What a minibinder needs to fit a microsporidian GPN-loop GTPase

The binder covers a largely helical surface of a GPN-loop GTPase from Microsporidia, where methionines, leucines and aromatic rings lie among polar and charged side chains. It is a 63-residue minibinder that lays two helices against this surface.

Target sequence: MMSKDTQQNIKNDPKNVQQNTQQRIVEDKLSNLKIKEKTIFLVVGMAGAGKTTFCQRLYSWISQDNCKIDSKTGLNSSIYSINLDPAVLNCKMPLNLDIRDYVDYNGVMEKYNIGPNGAITTSLNLFLLNIEERVQLGDSEYVIIDTPGQIETFTWSSPGYIIRDFFKSAGKVVMVYLVDSYASADASVFMSNMMYAISLMCRYEIPVLCTFNKIDIEKSNLIEEWIRDYEVFRSSLDENKLHTPLLGSMALHFEEFYNSIDTVSISSSVGSGKEAFFKKVKEVLEKY

Starting binder: MRFMSFKEMRPRLMRLLARWIDMVIEALEDADGISGERRRFLIELLRFGIELLSMLIDAEERD

Predicted starting complex, target first:
Amino acid sequence: MMSKDTQQNIKNDPKNVQQNTQQRIVEDKLSNLKIKEKTIFLVVGMAGAGKTTFCQRLYSWISQDNCKIDSKTGLNSSIYSINLDPAVLNCKMPLNLDIRDYVDYNGVMEKYNIGPNGAITTSLNLFLLNIEERVQLGDSEYVIIDTPGQIETFTWSSPGYIIRDFFKSAGKVVMVYLVDSYASADASVFMSNMMYAISLMCRYEIPVLCTFNKIDIEKSNLIEEWIRDYEVFRSSLDENKLHTPLLGSMALHFEEFYNSIDTVSISSSVGSGKEAFFKKVKEVLEKY
Amino acid sequence: MRFMSFKEMRPRLMRLLARWIDMVIEALEDADGISGERRRFLIELLRFGIELLSMLIDAEERD
């Protein structure tokens, strides 16, 4: 009774099919891990840090090496770009998602009779109610998220946690803490910005890359030396004549954290620092 | 030992911030007749330390 059907059944031996299926499942999981490991930039910074220009520069940097223009939209499908600042006047990077298309910031202030900062937080909460429906990352490999210009509205509010959790499920998130390099040329201000960056890291439990942005390329400062050498930074603190002993004492306790903070210096306006920036991003994401 | 985890880092940073706040408070108490510029600097430094410590307390309560 063993006929041609039996020979065909032997060729389709369940053990061979299951083994090939198991190998395909492993290969699919590995491929899916690579596809699902998006790099997500959560960009935060104080007013005047150049966040809009930086987001545009970051978009351009990524596009230089990852350009897949969607013929229907004309946009680079490798990047999904998001504006979450409902009060921003002008965004320079191309946008896939803009909170301003969904939430009327001025209307929120009027409807709830609240001030500008409260309206930002409320606008974020209203937007986030339907975040899963509104954010469709697709096959993008990179996500750029521009946040409200008042850093406190992100760092002190519930929306920050929701945004972190949503995007951690989609890929590896790095917070880019953007700082005006010229404004940080005072050693005590440099120390303060570093402390703020590590506090954000401790609060949100995601990697933070403290990014010093040279807004005015014609001015020089010591930031690159301070990034490289704690003792140069420490010596510059001693030159603060107003409160040198106090600042020096605070810095001694800070030193153990100095080595825990990832830092980089760039210029968004001229585009310098691209290689250093992405090297640090890679290092930071490999740690975590 | 060389790389601190997030959970290890937060309580250490909170203790550092508390120590900084104490140092600034002592400086304010010791400075009878201090200049307005020095007093403002110390108050701003105190507000900064308190802001950061509050940020970490909120994170700890979430956990």

All structures here are modeled, and the effects on binding are estimates that no experiment has tested. Residues numbered up to 63 belong to the binder, and all those with higher numbers belong to the target. Each round makes substitutions in the parent, the best design so far, and is compared with it.

Q: Round 1 puts methionine in place of Leu45, which rests on Met250, and tyrosine in place of Glu51, which lies against Trp156 near Glu152. What happens?

A: The pair is predicted to strengthen binding greatly, and this design becomes the parent. Met45 meets Leu246 and Leu247. Tyr51 packs against Glu152, Trp156 and Tyr196 and hydrogen-bonds to Thr155 and Tyr196. Trading a repulsive charge for a ring that can also hydrogen-bond probably helps, though Met45 may share the credit.

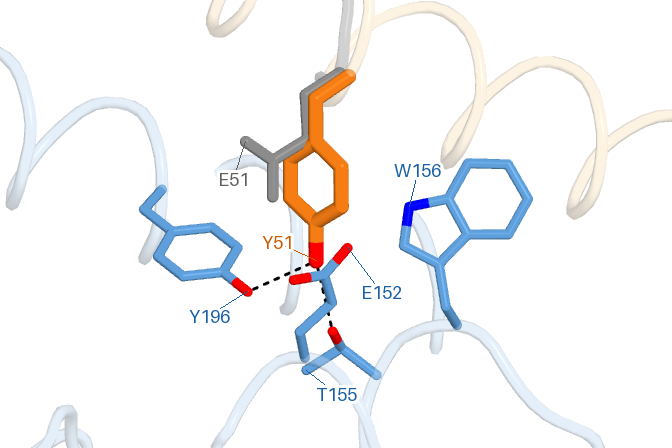
Tyrosine in place of Glu51 beside Glu152, Thr155, Trp156 and Tyr196, with the old side chain gray, the new one orange and target residues blue. The close-ups each come from a single predicted structure, whose polar contacts are dashed; the text counts only contacts that most of the models share.

Q: Round 2 tries phenylalanine in place of Leu42, methionine in place of Phe48 and arginine in place of Tyr51. Leu42 grazes Leu246, Phe48 contacts Ser192 and Tyr196, and Tyr51 holds the contacts just described. How does it compare?

A: It scores far below the parent and is dropped. The model cannot place it reliably, so new contacts are unknown. Removing both rings beside Tyr196 is a plausible cause.

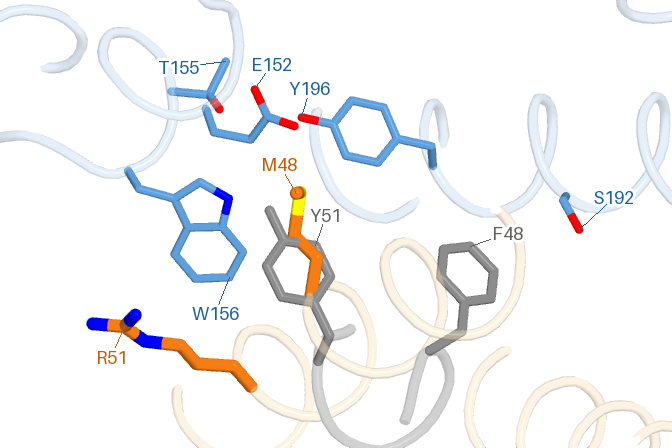
Arginine in place of Tyr51 and methionine in place of Phe48, with Thr155, Trp156, Ser192 and Tyr196.

Q: Round 3 has histidine in place of Phe6, tryptophan in place of Met9 and asparagine in place of Ala59. Phe6 covers Met201, Glu205, Ile206, Pro207 and Tyr288; Met9 touches Ile198, Met201, Cys202 and Ser260; Ala59 meets Arg203. What is the effect?

A: The variant is predicted to bind much more weakly, so the parent stays. Its position on the target is uncertain. Tryptophan may be too bulky at position 9, but the three effects cannot be separated.

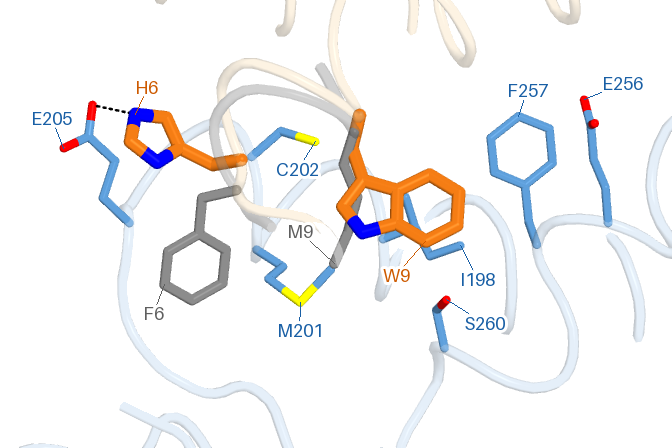
Tryptophan in place of Met9 and histidine in place of Phe6, near Ile198, Met201, Cys202 and Glu205.

Q: Round 4 puts leucine in place of both Phe48, which touches Ser192 and Tyr196, and Met55, which reaches Tyr196, Ser199, Leu200 and Arg203. What follows?

A: This is expected to hurt badly and is not kept. Both positions lose Tyr196. Leu55 also gives up Ser199 and Leu200, touching Trp156 and keeping a backbone hydrogen bond with Arg203. Leucine is hydrophobic too, so shape and reach are the likely problems.

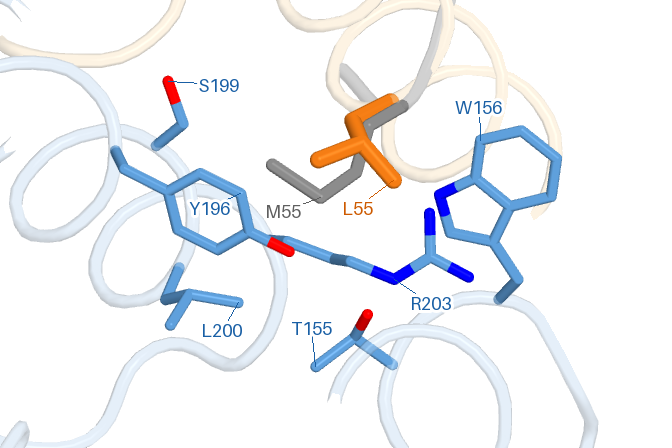
Leucine in place of Met55, with Trp156, Tyr196, Ser199, Leu200 and Arg203.

Q: Round 5 uses alanine in place of Phe6 and valine in place of Met9, both neighbors of Met201. How do these smaller side chains fare?

A: The design scores about level with the parent, which is retained. Ala6 loses Ile206, Pro207 and Tyr288, but both new residues touch Met201 and Cys202, and Val9 reaches Ile198 and Phe257. The broad reach of Phe6 appears dispensable in this pairing.

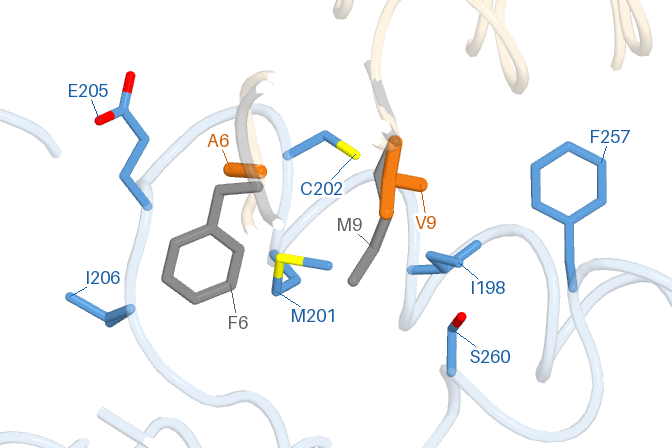
Valine in place of Met9 and alanine in place of Phe6, near Ile198, Met201, Cys202 and Phe257.

Q: Round 6 places tyrosine in place of Phe6, by Met201 and Ile206, and in place of Ala59, by Arg203. What is predicted?

A: The substitutions are predicted to weaken binding and are discarded. Tyr6 hydrogen-bonds to the backbone of Ile206, and Tyr59 to Glu205, while contacts with Pro207 and between Leu56 and Cys202 disappear. The new bonds may not repay the disturbed packing.

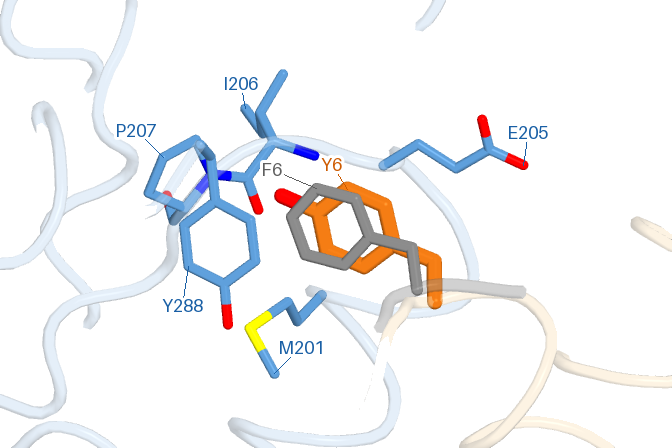
Tyrosine in place of Phe6, with Met201, Glu205, Ile206, Pro207 and Tyr288.

Q: Round 7 brings lysine in place of Arg12, which forms a salt bridge with Glu256 and touches Phe257, and glutamine in place of Leu13, which sits among Ile198, Ser199, Cys202 and Phe257. What results?

A: Binding is predicted to weaken sharply, and the parent stands. No dependable bound structure emerges. Lysine preserves the charge, so suspicion falls mainly on the polar glutamine in a mostly hydrophobic site.

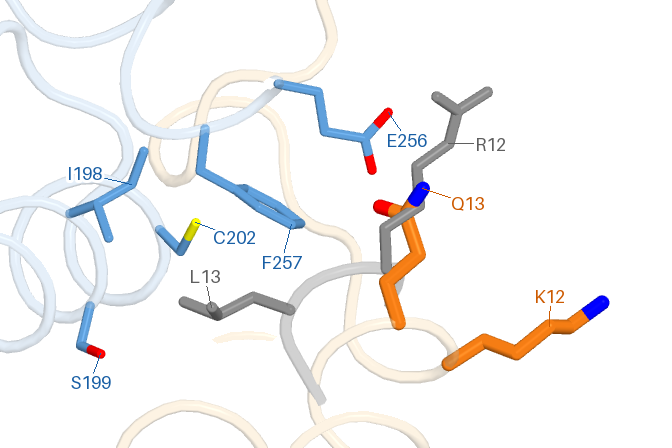
Glutamine in place of Leu13 and lysine in place of Arg12, overlaid on the parent's pose near Ile198, Cys202, Glu256 and Phe257.

Q: Round 8 introduces phenylalanine in place of Leu17, which touches Met195, and leucine in place of Gly49, which has no stable target contact. How does it do?

A: It scores above the parent and replaces it. Phe17 stays on Met195, Leu49 brushes it, and Phe48 now meets it too, although Leu13 loses Ser199. Fuller hydrophobic cover around Met195 may explain the gain, and leucine also favors a helix more than glycine does.

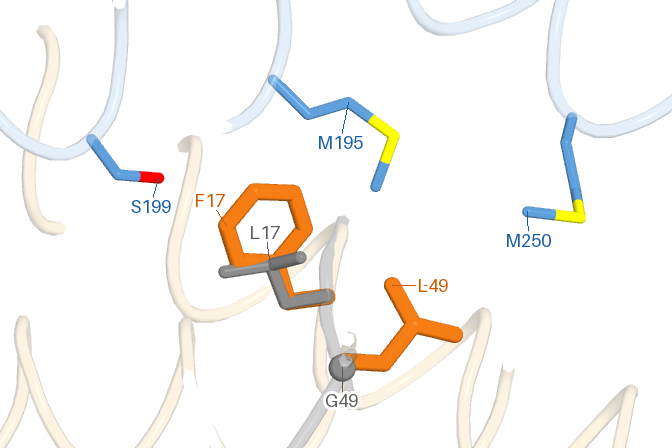
Phenylalanine in place of Leu17 and leucine in place of Gly49, with Met195, Ser199 and Met250.

Q: Round 9 tests lysine in place of Leu16, which lies on His253, Phe254 and Phe257, and asparagine in place of Met45, now on Met250. What happens?

A: The pair is expected to hurt severely and is set aside. The model finds no convincing way to dock it. Both substitutions bring polar groups to nonpolar surface, where shedding water is probably costly.

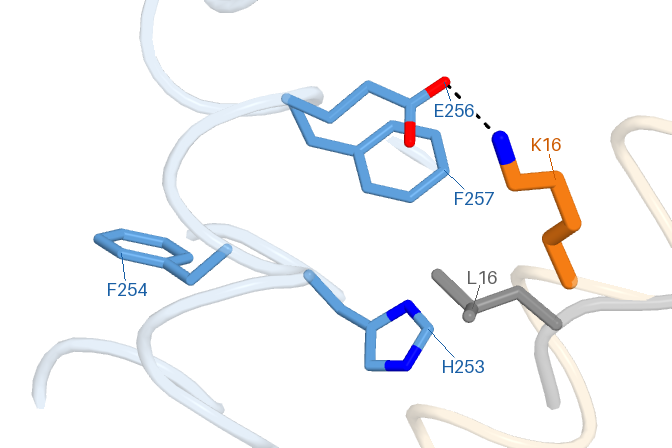
Lysine in place of Leu16, near His253, Phe254, Glu256 and Phe257.

Q: Round 10 has glutamine in place of that same Leu16 and arginine in place of Met55, which contacts Trp156, Tyr196, Ser199, Leu200 and Arg203. What is the effect?

A: This variant is predicted to bind far more weakly, leaving the parent unchanged. Gln16 loses Phe254. Arg55 loses Tyr196, Ser199 and Leu200 and brings positive charge close to Arg203, while Tyr51 loses its hydrogen bond to Tyr196. Poorer packing and repulsion probably both contribute.

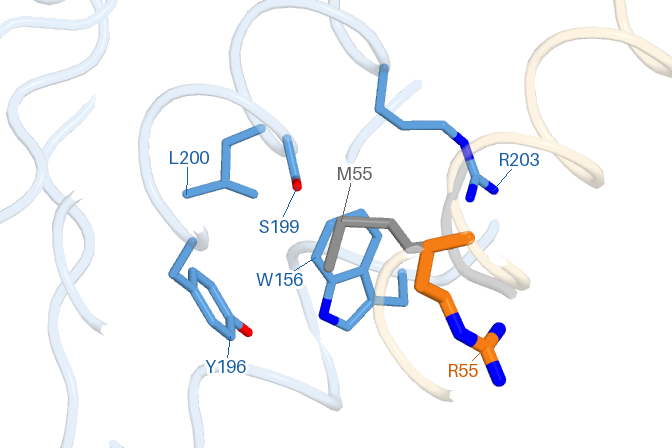
Arginine in place of Met55, with Trp156, Tyr196, Ser199, Leu200 and Arg203.

Q: Round 11 combines valine in place of Met9, isoleucine in place of Arg10 and tyrosine in place of Trp20. Met9 touches Ile198, Met201, Cys202 and Phe257; Arg10 bonds to Glu205 and the Cys202 backbone; Trp20 covers Met191, Met195, Met250 and Phe254. How does it compare?

A: It scores far below the parent and goes no further. The binder shifts, and none of the new residues keeps a stable target contact. Since Val9 was tolerated in round 5, the loss of Arg10's polar bonds or the hydroxyl of Tyr20 seems a likelier cause.

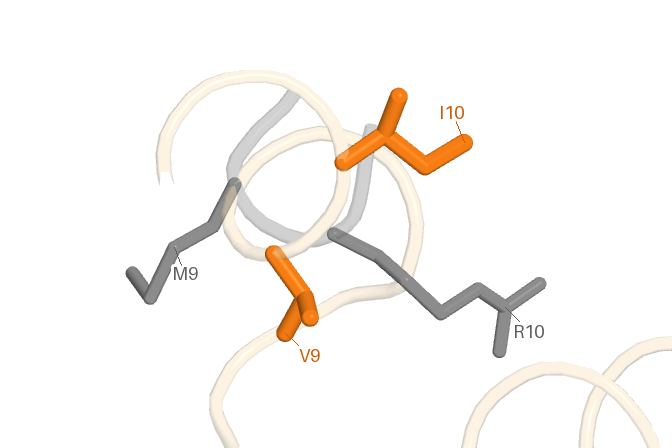
Valine in place of Met9 and isoleucine in place of Arg10, with the old binder overlaid on the new pose and no target residue close enough to draw.

Q: Round 12 puts leucine in place of Ala27, which makes no lasting target contact, and methionine in place of Leu49, which brushes Met195. What follows?

A: These are predicted to weaken binding and are not adopted. Leu27 grazes Leu246, and Met49 grazes Met195 and Met250. Other contacts come and go, offering no clear explanation.

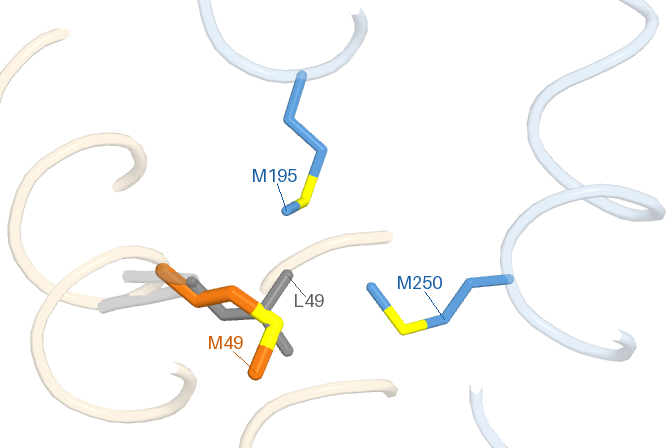
Methionine in place of Leu49, beside Met195 and Met250.

Q: Round 13 tries isoleucine in place of Glu37, which touches Leu242, and tyrosine in place of Ala59, next to Arg203. What is predicted?

A: The changes are expected to hurt greatly, so the parent remains. Ile37 has no firm contact. Tyr59 reaches Tyr161 and hydrogen-bonds to Glu205, but the salt bridges from Arg10 to Glu205 and from Asp58 to Arg203 vanish. Leu56 loses Cys202, as in round 6, suggesting that a ring at position 59 crowds this area.

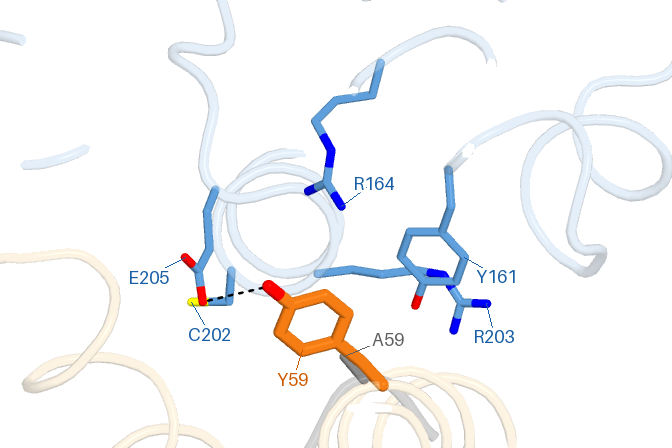
Tyrosine in place of Ala59, with Tyr161, Cys202, Arg203 and Glu205.

Q: Round 14 uses asparagine in place of Met4, isoleucine in place of Val24 and aspartate in place of Met55. Met4 skims Glu256, Phe257 and Ser260, Val24 touches Leu246, and Met55 extends between Trp156 and Arg203. What results?

A: Much weaker binding is predicted, and the variant is dropped. Asn4 loses contact and Ile24 only grazes Leu246. Asp55 forms a salt bridge with Arg203 but abandons Trp156, Tyr196, Ser199 and Leu200. Charge pairing apparently cannot replace that packing.

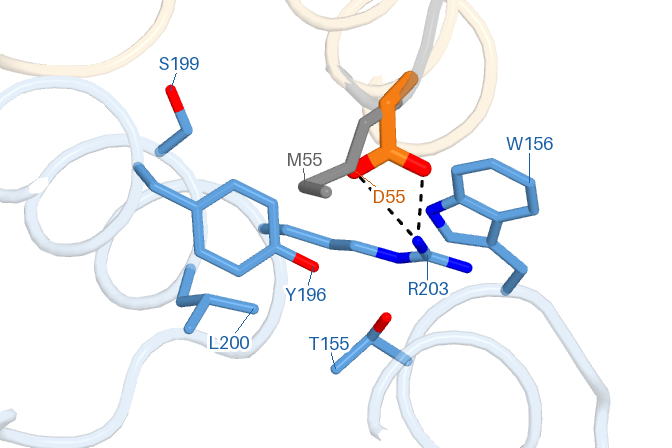
Aspartate in place of Met55, with Trp156, Tyr196, Ser199, Leu200 and Arg203.

Q: Round 15 brings phenylalanine in place of Trp20, glycine in place of Ala31 and glutamate in place of Arg38. Trp20 covers Met191, Met195, Met250 and Phe254, Ala31 sits in a loop without steady contact, and Arg38 skims His243. How does it do?

A: The design is predicted to bind more tightly and becomes the parent. Phe20 trades Met191 for His253, Gly31 stays clear of the target, and Glu38 packs against Leu242 and His243 and hydrogen-bonds to the latter. That bond or the fit of the smaller nonpolar ring could account for the gain.

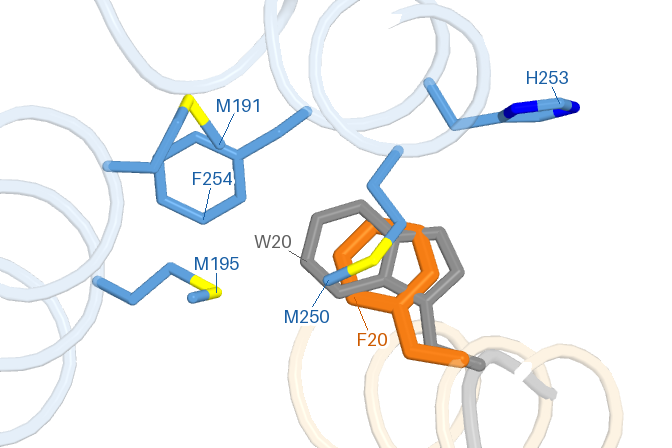
Phenylalanine in place of Trp20, with Met191, Met195, Met250, His253 and Phe254.

Q: Round 16 puts glutamate in place of Phe20, Tyr51 and Ser54. Phe20 covers Met195, Met250, His253 and Phe254, Tyr51 bonds to Thr155 and Tyr196, and Ser54 touches Trp156. What happens?

A: It scores below the parent and is not kept. Glu20 retains only Met250. Glu51 and Glu54 both touch Trp156, and Glu51 hydrogen-bonds to it, but the tyrosine's bonds are gone. Losing two well-seated rings is the likely cost.

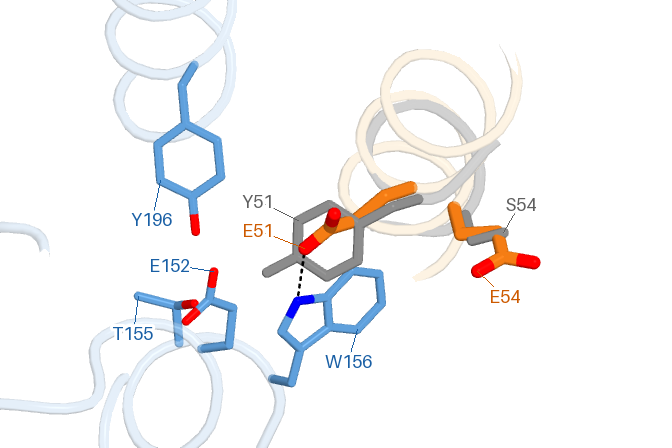
Glutamate in place of Tyr51 and Ser54, near Glu152, Thr155, Trp156 and Tyr196.

The best design is the one from round 15, which scores far above the start and has a confidently modeled interface. It carries Met45 and Tyr51 from round 1, Phe17 and Leu49 from round 8, and Phe20, Gly31 and Glu38 from round 15.

Final binder: MRFMSFKEMRPRLMRLFARFIDMVIEALEDGDGISGEERRFLIEMLRFLIYLLSMLIDAEERD

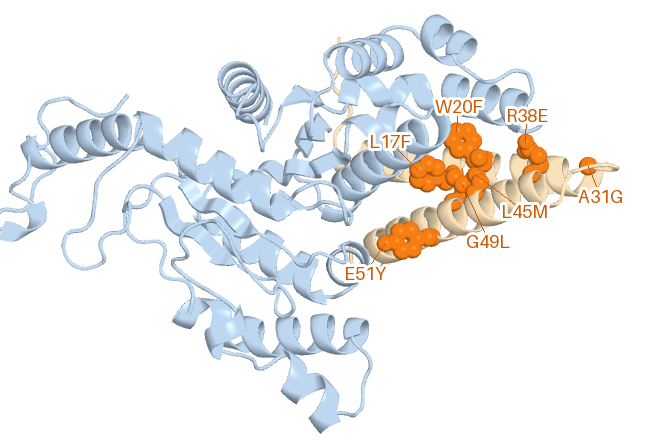
The final complex, with the target pale blue, the binder pale orange and side chains that differ from the start as orange spheres.

Since every round changes several residues, conclusions about single positions are inferences. The predictions favor a hydrophobic center: Leu13, Leu16, Phe17, Phe20, Met45 and Leu49 over the target's Met195, Ile198, Met250, Phe254 and Phe257. Around Tyr196, they favor phenylalanine at 48, a hydrogen-bonding tyrosine at 51 and a long, flexible methionine at 55. At the rim, they favor Arg10 facing Glu205, Asp58 facing Arg203, Glu38 facing His243 and a small alanine at 59, while positions 6 and 9 tolerate smaller nonpolar residues. They argue against polar or charged groups in the center, added bulk at 9 or 59, and new hydrogen bonds or salt bridges gained at the expense of packing.